The target was the J domain of the co-chaperone protein HscB homolog from Psychromonas ingrahamii.

Target sequence: NYFDLFSLPVIFPIDQTRLSETYRELQKQYHPDKFVMQNDSERLRAMQKSTEINDAYQTLKNSCLRAQYLLLL

Starting minibinder sequence: SREKQRKLRELTRGFLEKVMAADGKPGFAESVVSLFEDLLQSLYDAGVINEKVLNDSLAFLKKEYPKFTITDSKSAFTFVTVLFRHMLRGIGNQ

Predicted structure:
């Protein structure tokens, strides 16, 4: 789930600083610019992972979206 | 069904937005109860829950409310989570 991606506990209160720091670390690791010298398949996987990281961040950052995610998990 | 899941997501988001908008205003705990009752009615009207789940959830809400101290969105979410899990079990048994 999205919390596991950021190594955060699956609860409603969230450490916003830890969330944003982990987001930046994950983006550095998986940003498509890191994979320009790789084959098309590896660049596609990196883009897909970067998209997943972005989606998860937007959901967990926002209290309403995070609450909805937890309720329907 | 896909349609029922879409309605559940839409109505749940609307409910949560209203709870968070009510935070900090007088009568917040009572507002949370009223908003959840409205959510249950909306879910019933949309065909997401049947009459048994609606009535069981309303009874459960009444039983559980005295057990919680609701002062802000964090404490409201704790209460709502208990209610929502009960309702979802009821949906699974429809």
């Amino acid at each position: 789930n999205y919390f596991d991606l950021f190594s955060l506990p699956v609860i409603f209160p969230i450490d916003q600083t830890r969330l944003s720091e982990t987001y930046r670390e994950l983006q550095k690791q998986y940003h498509p610019d890191k994979f320009v010298m790789q084959n098309d398949s590896e660049r596609l996987r990196a883009m897909q992972k970067s998209t997943e990281i972005n989606d998860a961040y937007q959901t967990l950052k926002n209290s309403c979206l995070r609450a909805q995610y937890l309720l329907l998990l | 069904s896909r349609e029922k899941q879409r309605k559940l997501r839409e109505l749940t988001r609307g409910f949560l937005e209203k709870v968070m908008a009510a935070d900090g205003k007088p009568g917040f705990a009572e507002s949370v109860v009223s908003l959840f009752e409205d959510l249950l009615q909306s879910l019933y009207d949309a065909g997401v829950i049947n009459e048994k789940v609606l009535n069981d959830s309303l009874a459960f809400l009444k039983k559980e409310y005295p057990k919680f101290t609701i002062t802000d969105s964090k404490s409201a979410f704790t209460f709502v989570t208990v209610l929502f899990r009960h309702m979802l079990r009821g949906i699974g048994n429809q």

Binding was never measured, and every structure and outcome described here was predicted by computation.

## Step 1: position 8

The first substitution was L to R at position 8, in helix 1 of the binder, where the leucine had rested against target L72. Computed against the starting design, it was negative for binding and was dropped. The variant could not be placed reliably on the target, perhaps because a charged side chain made a poor partner for leucine.

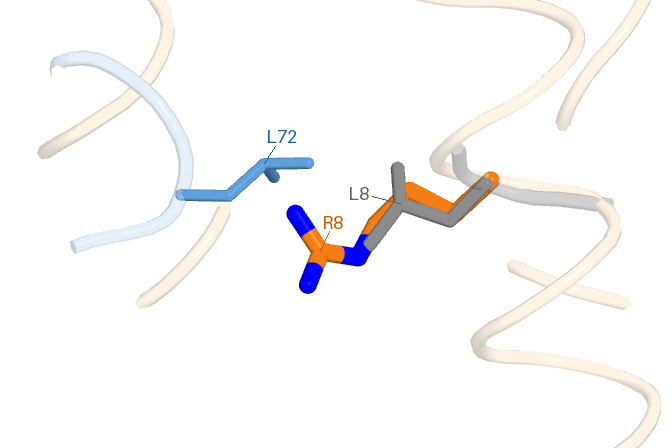
L to R at position 8, overlaid on the earlier pose, with the old side chain in gray, the new one in orange and target L72 in blue. Throughout, dashed lines are the polar contacts of just the one model drawn; only those that persist from model to model count as bonds in the text.

## Step 2: position 9

Binder R9 lay against target L72 and formed a hydrogen bond through its backbone to target Q68. According to the prediction, R to L at position 9 made the binder much worse at holding the target, so arginine stayed. No dependable complex emerged. Leucine has the same backbone groups, so the hydrogen bond alone did not explain the loss.

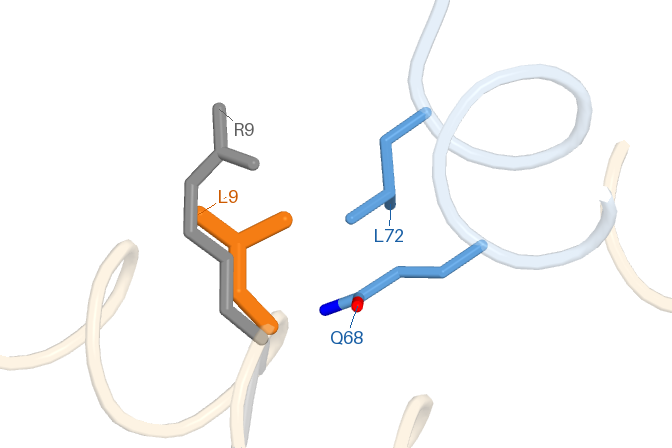
R to L at position 9, overlaid on the earlier pose beside target Q68 and L72.

## Step 3: positions 9 and 77

This step paired R to Q at position 9, beside target Q68 and L72, with F to Y at position 77, in helix 4, where the ring contacted target F12, A67, L70 and L71. Carrying both, the binder was predicted to bind far worse than the working design, which was retained. Its placement was uncertain. A hydroxyl may have been costly among nonpolar neighbours, although losing arginine could also have accounted for the result.

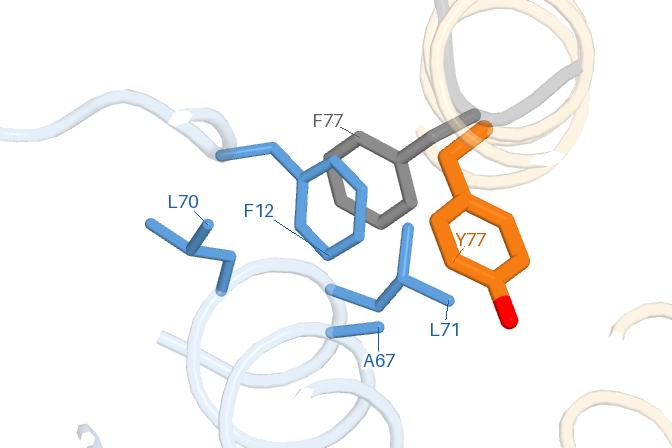
F to Y at position 77, overlaid on the earlier pose among target F12, A67, L70 and L71.

## Step 4: position 17

E to D at position 17 shortened a helix 1 side chain that only grazed target C64. The computed comparison with the working design was negative for binding, and glutamate was kept. No trustworthy arrangement was obtained, and so marginal a contact offered little explanation.

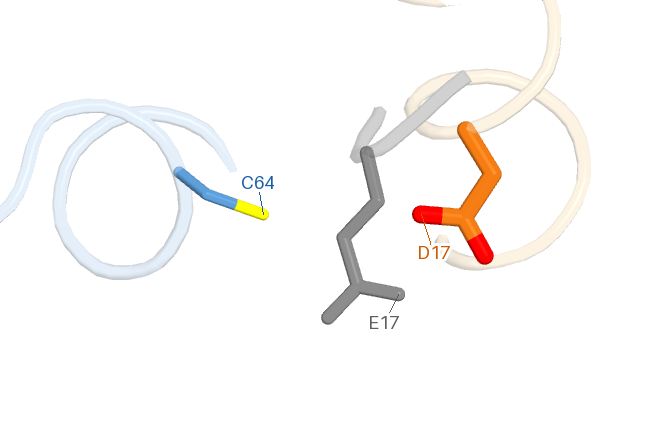
E to D at position 17, near target C64.

## Step 5: positions 80 and 84

V to A at position 80 and F to N at position 84 altered successive turns of helix 4. Both original residues touched target L71, and the phenylalanine also reached L72. The prediction had the pair weakening the binder's hold, and neither was adopted. The binding mode was unresolved, but smaller or more polar side chains would plausibly have covered the two leucines less well.

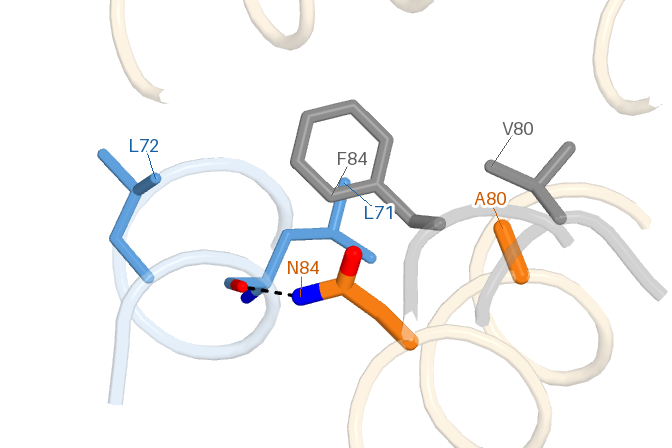
V to A at position 80 and F to N at position 84, with target L71 and L72.

## Step 6: positions 8 and 20

L to M at position 8, next to target L72, accompanied M to D at position 20, where the helix 1 methionine met target F12, S63 and C64. With these substitutions, the binder was expected to bind worse than the working design, and they were discarded. The model found no convincing fit. Burying a carboxylate beside an aromatic ring seemed the likelier penalty, though the two effects were not separated.

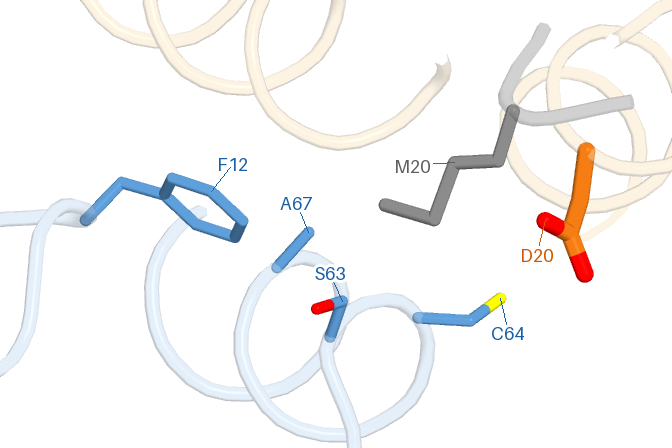
M to D at position 20, with target F12, S63, C64 and A67.

## Step 7: positions 9 and 17

R to K at position 9 and E to T at position 17 changed one residue contacting target Q68 and L72 and another skimming target C64. Set against the working design, the pair was computed to be negative for binding, leaving the starting sequence in place. The complex was poorly defined. Keeping a positive charge at position 9 was apparently insufficient, at least alongside the threonine.

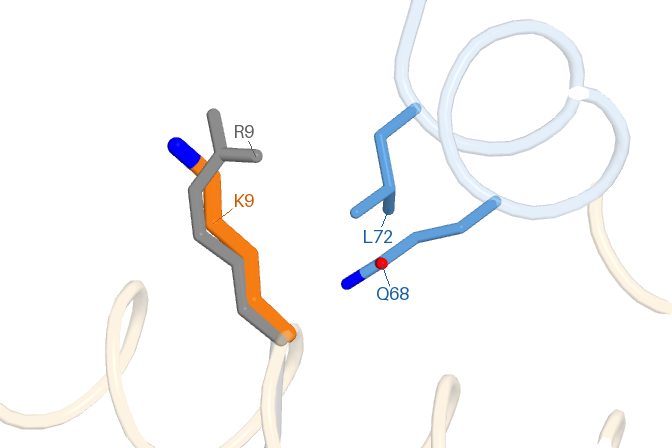
R to K at position 9, overlaid on the earlier pose beside target Q68 and L72.

## Step 8: position 20

M to F at position 20 replaced the methionine lying against target F12, S63 and C64. According to the prediction, this made the binder far better at holding the target, and the variant became the working design.

Binder F20 kept those partners and added target A67, while binder R85 gained hydrogen bonds to the backbone of target L70 and L71. The broad, rigid ring probably filled this largely nonpolar patch better than flexible methionine, and may have helped seat the rest of the binder.

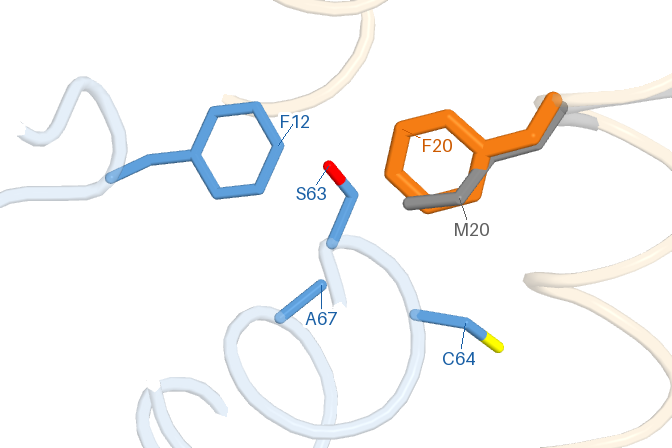
M to F at position 20, with target F12, S63, C64 and A67.

## Step 9: position 16

One helical turn away, L to F at position 16 enlarged a residue nestled against target A67, Q68 and L71. Carrying this ring, the binder was predicted to bind much worse than the working design, and leucine remained. No reliable geometry resulted. The space against the target helix was probably too tight for phenylalanine.

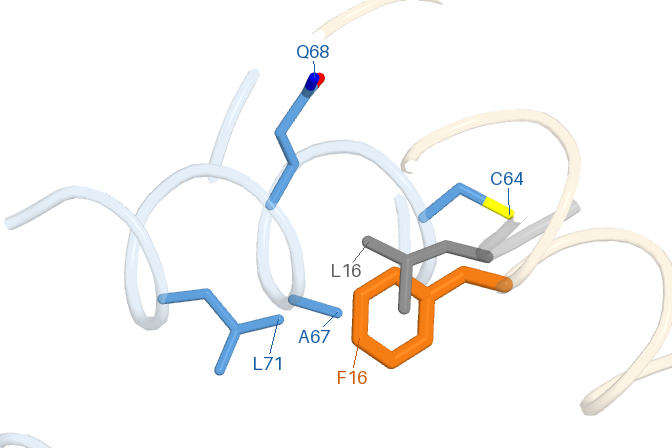
L to F at position 16, with target C64, A67, Q68 and L71.

## Step 10: positions 13 and 77

R to I at position 13 was combined with F to Y at position 77. The arginine had touched target L65 and Q68, hydrogen bonding to the latter, and the phenylalanine had contacted target F12, A67, L70 and L71. The computed outcome was strongly negative for binding, and the working design stood.

Binder I13 met target Q68 and L72 without a hydrogen bond. Binder Y77 formed one to the backbone of target L71 but left L70, as did binder R85. The new bond apparently failed to repay these losses, although neither substitution could be blamed alone.

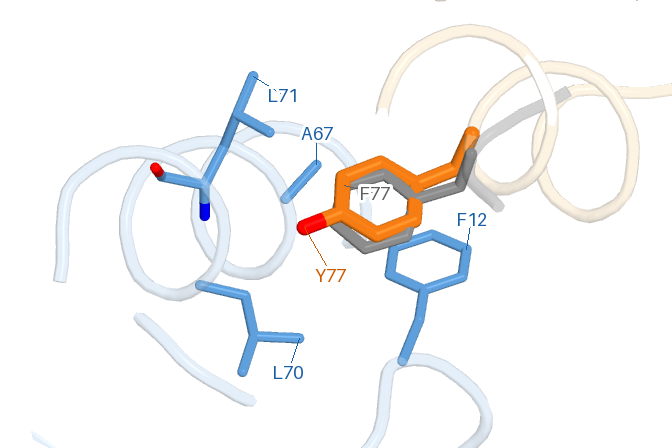
F to Y at position 77, with target F12, A67, L70 and L71.

## Step 11: positions 74 and 80

In helix 4, K to T at position 74 and V to L at position 80 replaced residues touching target P13 and L71, respectively. As modelled, they made the binder better at holding the target, and both entered the working design.

Binder T74 only brushed target F12, and binder L80 stayed on target L71. Binder T12 and L88 gained contact with target L72, while binder R85 lost its hydrogen bonds to the target backbone. Wider nonpolar packing may have outweighed those bonds, but each substitution's share was unknown.

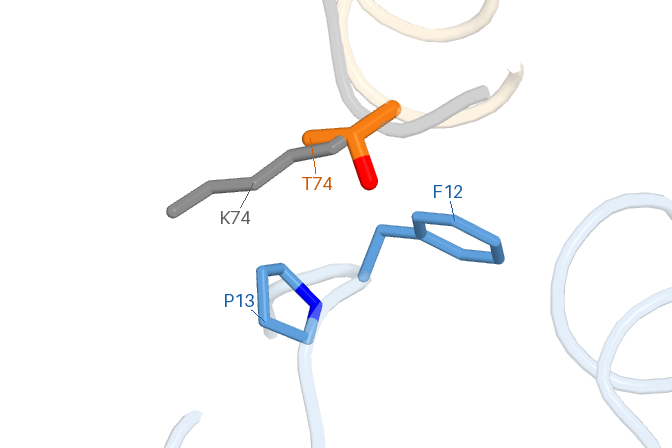
K to T at position 74, with target F12 and P13.

## Step 12: positions 20 and 81

F to S at position 20 removed the ring covering target F12, S63, C64 and A67, while T to V at position 81 changed a residue at the fringe of target L71. So altered, the binder was expected to bind far worse than the working design, and the pair was rejected. Its position on the target was indeterminate. Small, polar serine probably left the patch uncovered, though valine may have contributed.

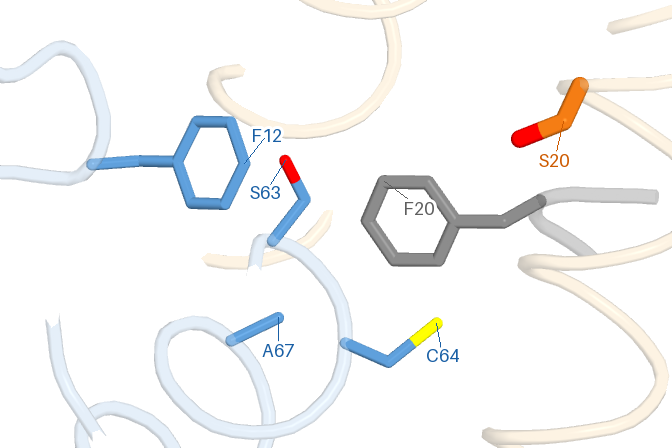
F to S at position 20, with target F12, S63, C64 and A67.

## Step 13: position 13

R to Y at position 13 exchanged a helix 1 residue lying along target L65 and Q68. Computed against the working design, it was essentially flat for binding and was not carried forward. Tyrosine kept both contacts and added target C64, suggesting that a ring could stand in for the long arginine side chain without a net gain.

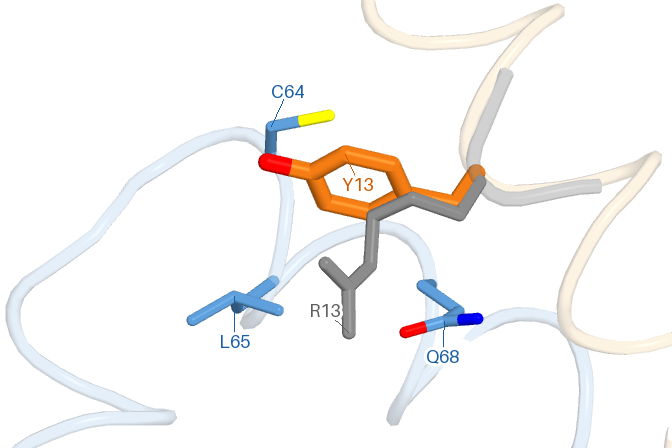
R to Y at position 13, with target C64, L65 and Q68.

## Step 14: positions 16 and 88

L to Q at position 16 and L to Y at position 88 replaced two leucines, the first against target A67, Q68 and L71 and the second against target L72. By the prediction, the binder became much worse at holding the target, so neither was kept. No credible complex was found. An amide in a mostly nonpolar site, a bulky ring beside target L72, or both could have been responsible.

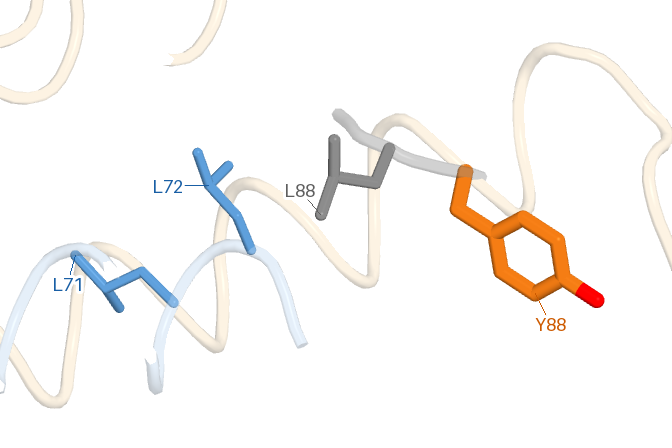
L to Y at position 88, overlaid on the earlier pose beside target L71 and L72.

## Step 15: positions 73 and 77

S to Y at position 73 came with F to M at position 77. The serine had scarcely reached target F12, whereas the phenylalanine spanned target F12, A67, L70 and L71. Carrying the pair, the binder was predicted to bind worse than the working design, which was left unchanged.

Binder Y73 settled on target F12 and A67, and binder M77 did not reach target L70. Binder R13, E17 and F20 lost contact with target L65, C64 and F12, respectively, suggesting that the reshaped helix 4 surface had displaced helix 1.

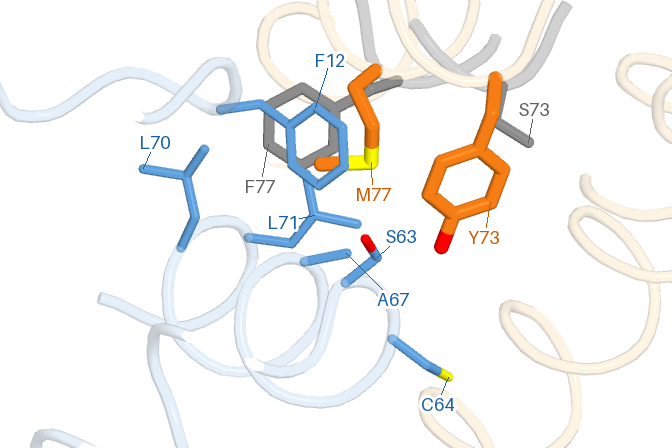
S to Y at position 73 and F to M at position 77, with target F12, S63, C64, A67, L70 and L71.

## Step 16: positions 16 and 73

L to V at position 16 shortened the residue against target A67, Q68 and L71, and S to L at position 73 enlarged the one just within reach of target F12. The computed comparison was positive for binding, and both joined the working design.

Binder V16 touched only target Q68, but binder L73 now lay against target F12, binder F15 against target L71 and binder T74 against target P13. Binder R9 lost its hydrogen bond, and binder R13 and E17 parted from target L65 and C64. Better coverage of nonpolar target residues may have compensated, although neither substitution was tested alone.

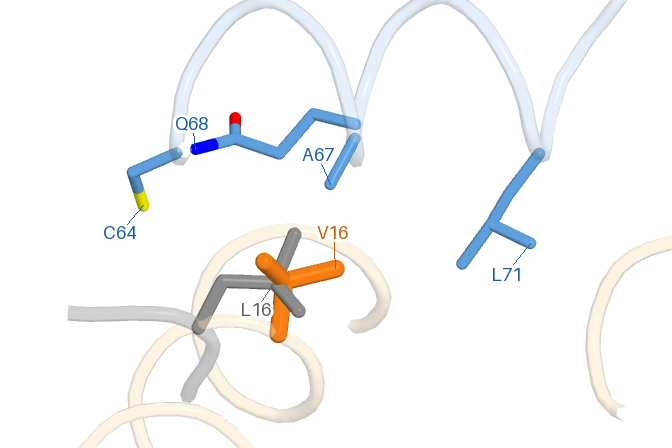
L to V at position 16, with target C64, A67, Q68 and L71.

## Step 17: positions 80 and 84

L to W at position 80 was paired with F to V at position 84. By then the leucine only skimmed target L71, while the phenylalanine covered target L71 and L72. According to the prediction, the pair made the binder far worse at holding the target, and it was set aside.

Both new residues touched target L71, but binder positions 84 and 88 lost target L72, and binder T74 lost target P13. Binder F77 traded target L71 for L70. Moving the bulk along helix 4 probably disturbed its fit, despite new contacts from binder R9 to target L72 and binder T12 to target L71.

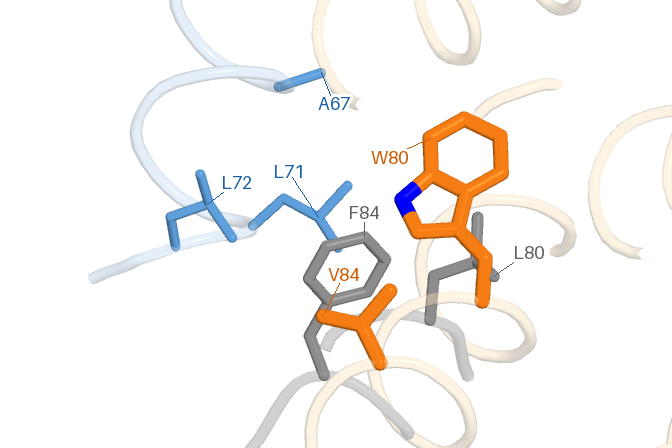
L to W at position 80 and F to V at position 84, with target A67, L71 and L72.

## The resulting design and the target's preferences

The best design overall came from step 16 and was predicted to bind far better than the start. It carried V16, F20, L73, T74 and L80.

Final sequence: SREKQRKLRELTRGFVEKVFAADGKPGFAESVVSLFEDLLQSLYDAGVINEKVLNDSLAFLKKEYPKFTITDLTSAFTFLTVLFRHMLRGIGNQ

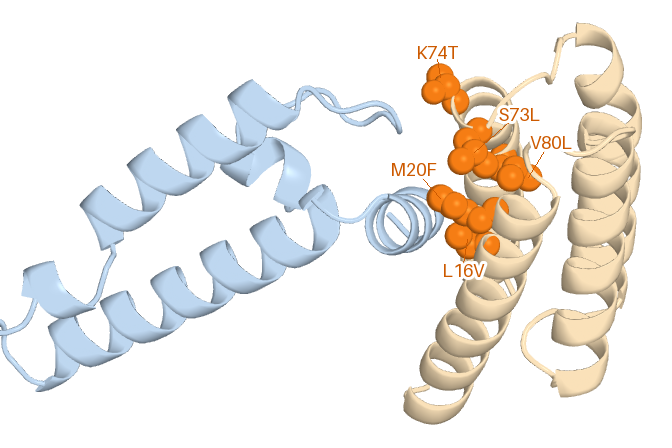
The whole final complex, with the target in pale blue, the binder in pale orange and the side chains that differ from the start as orange spheres.

The predictions favored a largely nonpolar face on binder helices 1 and 4, covering target F12 and P13 and the helix from S63 to L72. The clearest preference was for phenylalanine at binder position 20, over target F12, S63, C64 and A67. Phenylalanines at binder positions 77 and 84 extended this surface across target L71 and L72, and every variant replacing either fared worse, though always with a second substitution. Binder L8, T12 and L88 surrounded target L72, and binder F15 met target L71. Valine at position 16 with leucine at 73 was favored as a pair, as was threonine at 74 with leucine at 80. Position 13 accepted arginine or tyrosine.

The predictions disfavored a large ring at binder position 16 and arginine at 8, as well as combinations that put polar side chains at 16, 20 or 84, or tyrosine at 77 or 88. They also favored leaving binder R9 and E17 unchanged, for reasons the contacts did not reveal.